Antibody Fv designs against an Oceanobacillus spore coat protein

The starting design is an antibody Fv that sits across a helical face and a neighbouring loop of an Oceanobacillus spore coat protein.

Target: MEHLPAVDVGLMSDHLMAHEGMLQKLRTYQEIATSHDLKRILALQYNVMSDHVRVMLKLIDPNYTSYVELAPINMTLLEQNSIGHFGISQADHWIAREAHTSAKDMANTNFTSALMMQNQNVRNVHVEMALQQLKMMELYEQFIHRIGGPFIPRVSNEEQLRTYNYFQALFSN

Starting design: VH: DVQLQESGPSLVKPSQTLSLTCSVTGDSVTNEFWSWIRKFPGNRLEYMGYVNLNGISDYNPSLKSRISITRDTSKNQYYLDLNSVTTEDTATYYCANDDFEYWGQGTLVTVSA VL: DIVLTQSPATLSVTPGNSVSLSCRASQSVEDKLHWYQQKSHESPRLLIKFASQRVSGIPSRFSGSGSGTDFTLSINSVETEDFGMYFCQQSDISPLTFGGGTKLEIK

Numbering is sequential along each chain; binder residues are marked VH or VL, and unmarked residues are the target's. On the helices, VH Phe33 lies against His36, Lys39, Arg40, Ala43 and Leu77, VH Asp98 pairs with Arg40, and CDR-H2 hydrogen-bonds to Gln30, Lys39 and Asn47. VL meets the loop at Ser82 and Gly87. All structures and effects described here are computed, not measured.

Bearing VH N54V, VH I56N and VL S94V, the binder is predicted to bind far less strongly. No reliable pose emerges. Valine cannot reproduce the side-chain hydrogen bonds of VH Asn54 to Gln30 and Asn47, and asparagine replaces the nonpolar surface of VH Ile56 against Arg27 and Gln30. Either could matter.

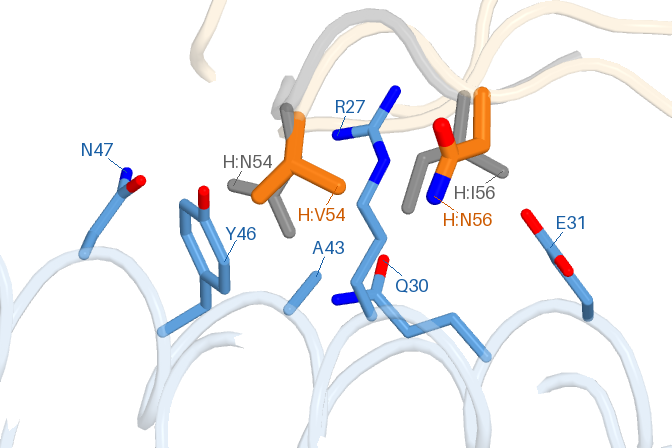
VH N54V and I56N laid onto the earlier pose near Arg27, Gln30 and Asn47, with old side chains gray, new ones orange and target residues blue. These views use one predicted model apiece and draw its polar contacts as dashes; the discussion ignores those that don't recur across predictions.

Versus the working design, still the starting one, VH D58E with VH D99S is predicted to bind better. VH Asp58 only grazed Lys39, whereas glutamate, one methylene longer, forms a salt bridge. VH Ser99 makes little contact, but neighbouring VH Asp98 gains a hydrogen bond to Ser82. Both mutations are kept.

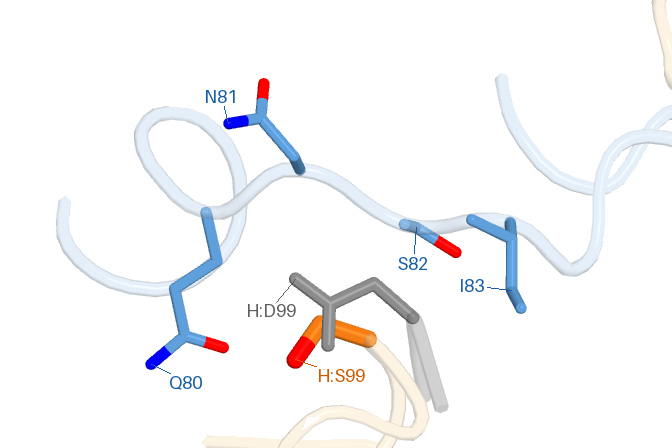
VH D99S beside Gln80, Asn81, Ser82 and Ile83.

With VL D31P and VL S94D, predicted affinity roughly matches the working design. The pose shifts: VL Pro31 meets Ser82 and Ile83, and VL Asp94 leaves Phe86 to pair with Lys39. VH Asp98 loses its Ser82 bond, and VL Lys32 approaches the like-charged Arg40. Gains and losses appear to cancel, and neither mutation is kept.

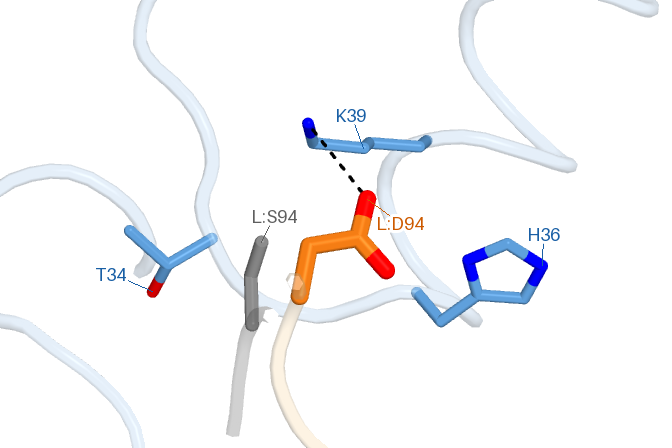
VL S94D near Thr34, His36 and Lys39, with the old binder laid onto the new pose.

Next is the VH D98N, VL I93G and VL S94D variant, whose modelled binding is much weaker. Its pose is unresolved. VL Ile93 had little contact and VL S94D was tolerated in the previous design, so suspicion falls on losing the VH Asp98 charge opposite Arg40, although glycine could also loosen CDR-L3.

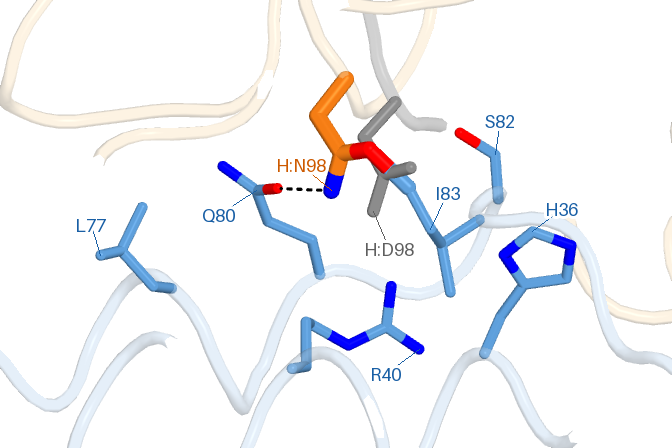
VH D98N near His36, Arg40 and Ser82.

Carrying VH Y50L and VL S94A, the binder has about the same predicted strength. VH Tyr50 by now only brushes Lys39, and leucine only brushes His36. VL Ala94 still rests on Phe86, suggesting that the serine hydroxyl is dispensable. The working design stays unchanged.

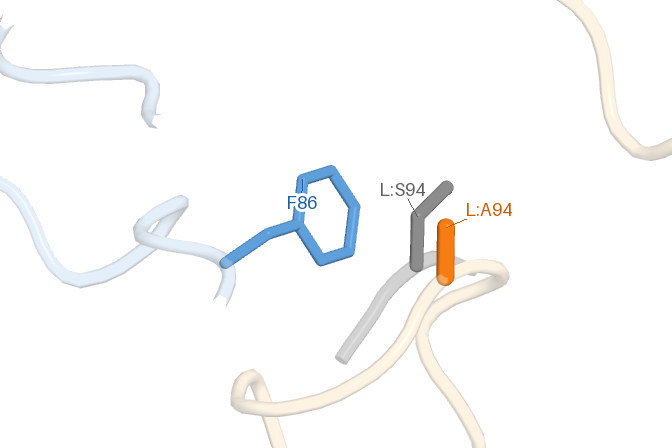
VL S94A beside Phe86.

Against the working design, VH N54Y with VH E58Q is expected to bind far worse. No convincing pose is found. Tyrosine may be too large for the asparagine's niche among Gln30, Ala43, Tyr46 and Asn47, while neutral glutamine cannot keep the Lys39 salt bridge.

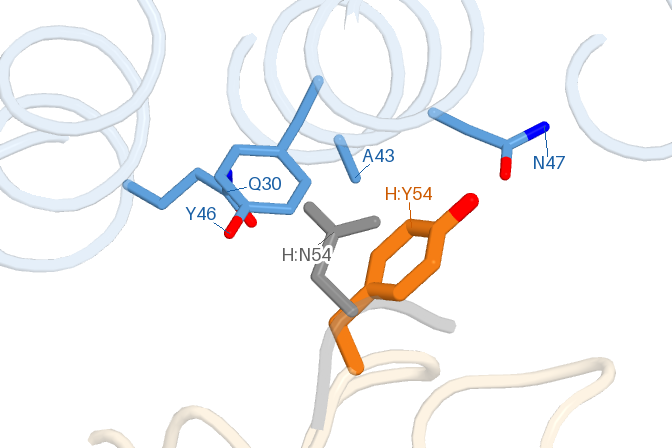
VH N54Y among Gln30, Ala43, Tyr46 and Asn47.

With VL F50N and VL D92M, computed affinity stays level. Asparagine gives up the ring's contact with Ile83 and His85. Methionine keeps the backbone hydrogen bonds to His85 and Gly87, which need no particular side chain, and adds packing against Gly87. Neither is adopted.

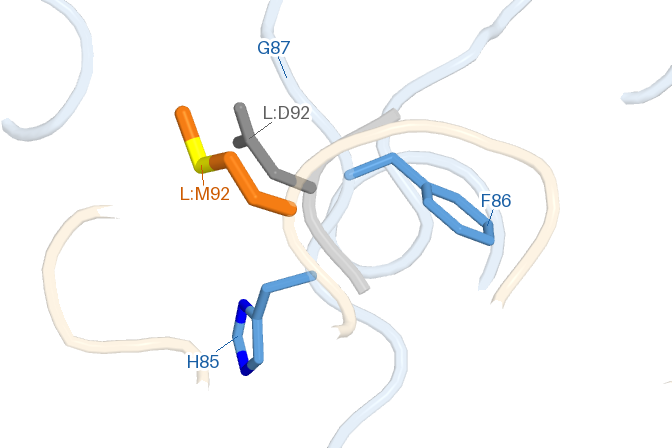
VL D92M beside His85, Phe86 and Gly87.

For the VH I56T and VL S91N variant, predicted binding is much weaker. The smaller threonine touches Glu31 instead of Arg27 and Gln30, and VH Asn52 and VH Asn54 both lose their bonds to Gln30. VL Asn91 still bonds to the target loop, in an altered pattern. The loosened hold on Gln30 is a plausible cause.

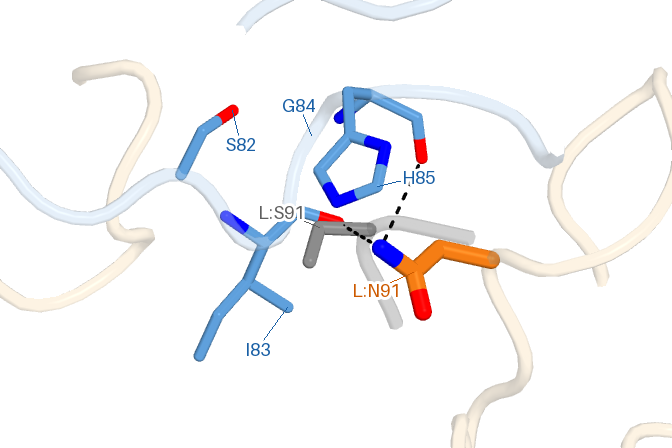
VL S91N beside Ser82, Ile83, Gly84 and His85.

Bearing VH D98Y and VL L96F, the binder is modelled as binding far less strongly. It has no dependable pose. Tyrosine removes the charge facing Arg40, and phenylalanine adds bulk where VL Leu96 already meets Phe86.

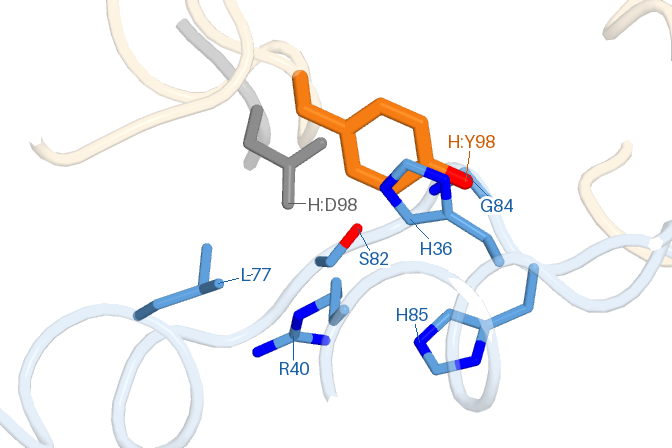
VH D98Y laid onto the earlier pose near His36, Arg40 and Ser82.

Versus the working design, VH D98H with VH F100A is predicted to bind far worse. Histidine keeps the hydrogen bond and packing with His36 but loses the Arg40 salt bridge and the Ser82 bond. Alanine cannot reach Ile83, which also loses contact with VL Phe50. Charge pairing and hydrophobic cover go together, so their costs cannot be separated.

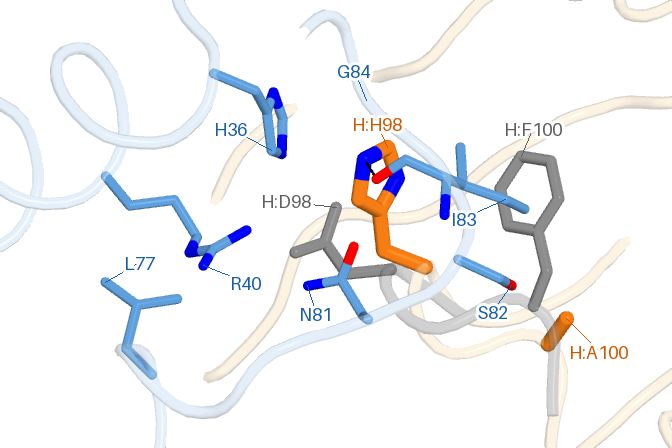
VH D98H and F100A near His36, Arg40 and Ile83.

With VH L53A, VL D31P and VL D92S, predicted affinity increases. VH Ala53 keeps Leu77 but releases Ala43, VL Pro31 has no lasting contact, and VL Ser92 retains the Gly87 backbone bond but not the one to His85. Elsewhere, VH Glu32 pairs with Arg40, VH Asn31 meets Thr76 and VH Asn54 packs against Gln30. The gain may come from this resettling, and all three mutations enter the working design.

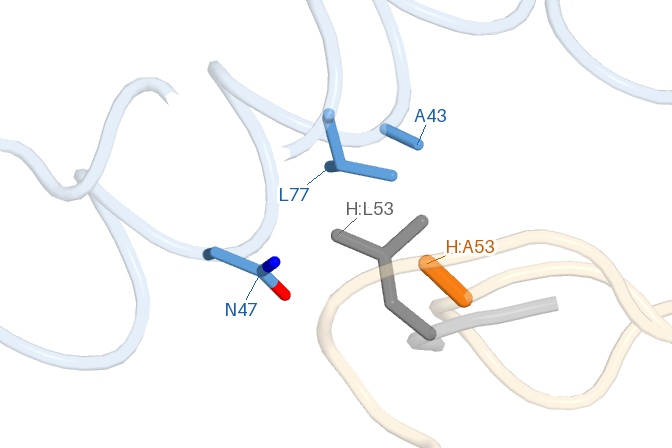
VH L53A near Ala43, Asn47 and Leu77.

The VH N31S and VH Y50K variant follows, and its computed binding is much weaker. The pose is uncertain. Serine shortens the side chain touching Thr76. Lysine replaces a ring now resting on His36, and since leucine was tolerated there, positive charge near Lys39 may be the problem.

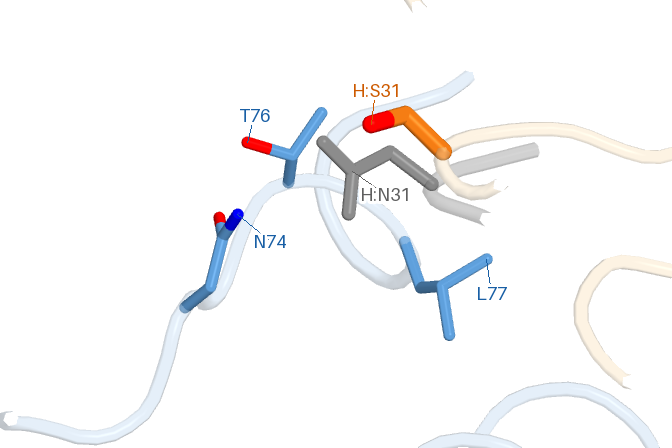
VH N31S near Asn74, Thr76 and Leu77.

Carrying VH F33E and VL S91I, the binder is expected to bind far less strongly. The pose moves. Glutamate bonds to His36 and Arg40 but abandons the ring's packing against Lys39, Ala43 and Leu77, and VH Glu32 loses its own Arg40 bridge. VL Ile91 lacks the hydroxyl to bond with the Ile83 backbone. The new salt bridge apparently cannot repay these losses.

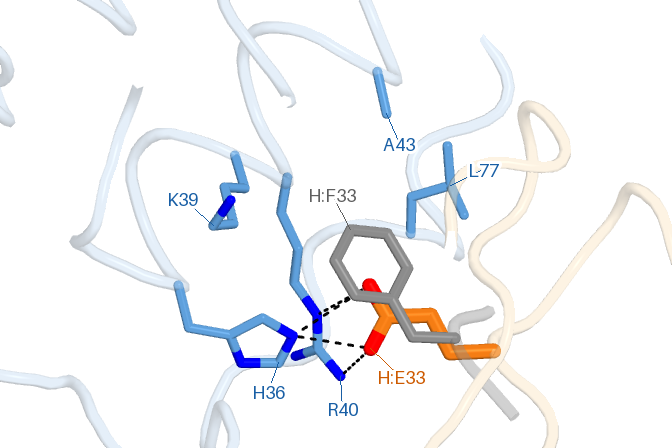
VH F33E among His36, Lys39, Arg40, Ala43 and Leu77.

Relative to the working design, VH I56N with VL K49N is predicted to bind far worse. No pose is well supported. VH Ile56 had covered Arg27, Gln30 and Glu31, and framework VL Lys49 had bonded to Asn81. A second large drop involving VH I56N points toward the isoleucine without isolating it.

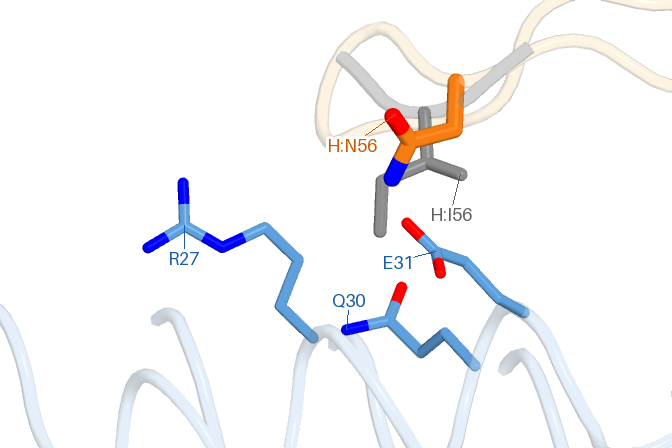
VH I56N near Arg27, Gln30 and Glu31.

With VL S91T and VL S92R, modelled affinity increases. Threonine keeps a hydroxyl and the bond to the Ile83 backbone while adding packing against Ile83, plausibly through its methyl group. Arginine simply retains the Gly87 backbone bond. VH Phe100 also regains Ile83, and VL Phe50 meets Gly84. Both mutations are kept.

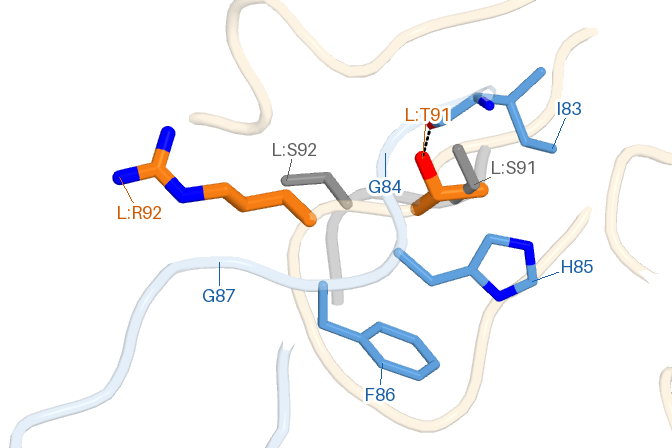
VL S91T and S92R along Ile83, Gly84, His85, Phe86 and Gly87.

For the VH E32Q and VH I56F variant, predicted binding is much weaker. Glutamine bonds to Gln80 but forfeits the Arg40 salt bridge. Phenylalanine keeps Arg27 but trades Gln30 for Tyr46, and VH Asn54 loses its Arg27 backbone bond and Gln30 packing. Hydrophobicity alone may not suffice at VH position 56.

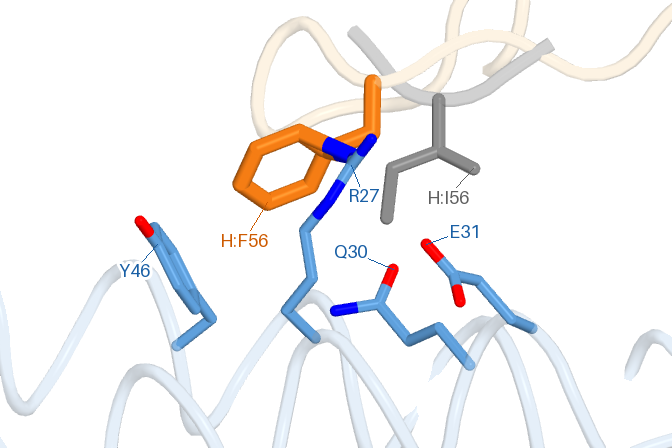
VH I56F near Arg27, Gln30, Glu31 and Tyr46.

The best design carries VH L53A, D58E and D99S with VL D31P, S91T and D92R. It is predicted to bind far better than the start, with a confidently modelled interface.

Final design: VH: DVQLQESGPSLVKPSQTLSLTCSVTGDSVTNEFWSWIRKFPGNRLEYMGYVNANGISEYNPSLKSRISITRDTSKNQYYLDLNSVTTEDTATYYCANDSFEYWGQGTLVTVSA VL: DIVLTQSPATLSVTPGNSVSLSCRASQSVEPKLHWYQQKSHESPRLLIKFASQRVSGIPSRFSGSGSGTDFTLSINSVETEDFGMYFCQQTRISPLTFGGGTKLEIK

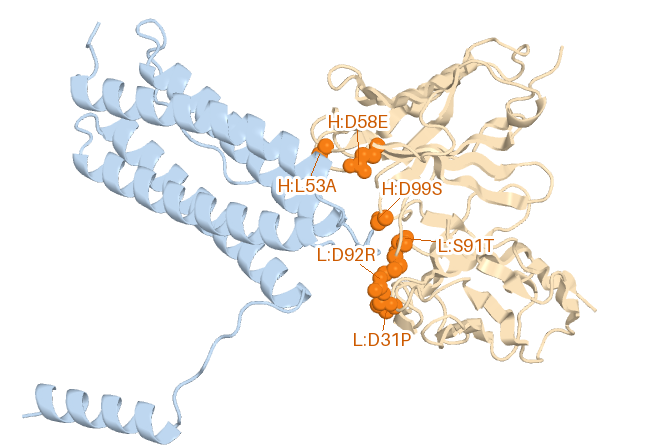
The final complex, with the target pale blue, the binder pale orange and side chains that differ from the start as orange spheres.

Because mutations were always combined, individual preferences remain inferences. On the helices, the predictions favor acids facing the basic residues: VH Glu58 at Lys39, and VH Asp98 and Glu32 at Arg40. They also favor an aromatic VH Phe33 over Lys39, Arg40 and Leu77, a compact amide at VH Asn54 for Gln30 and Asn47, and branched, nonpolar VH Ile56 against Arg27 and Gln30. Along the loop from Ile83 to Gly87, they favor backbone hydrogen bonds, a small hydroxyl-bearing side chain at VL 91 and hydrophobic cover of Ile83 by VH Phe100, while VL 92 accepts varied side chains. They argue against neutralizing those acids, placing lysine at VH 50, or replacing VH Phe33, Asn54 or Ile56.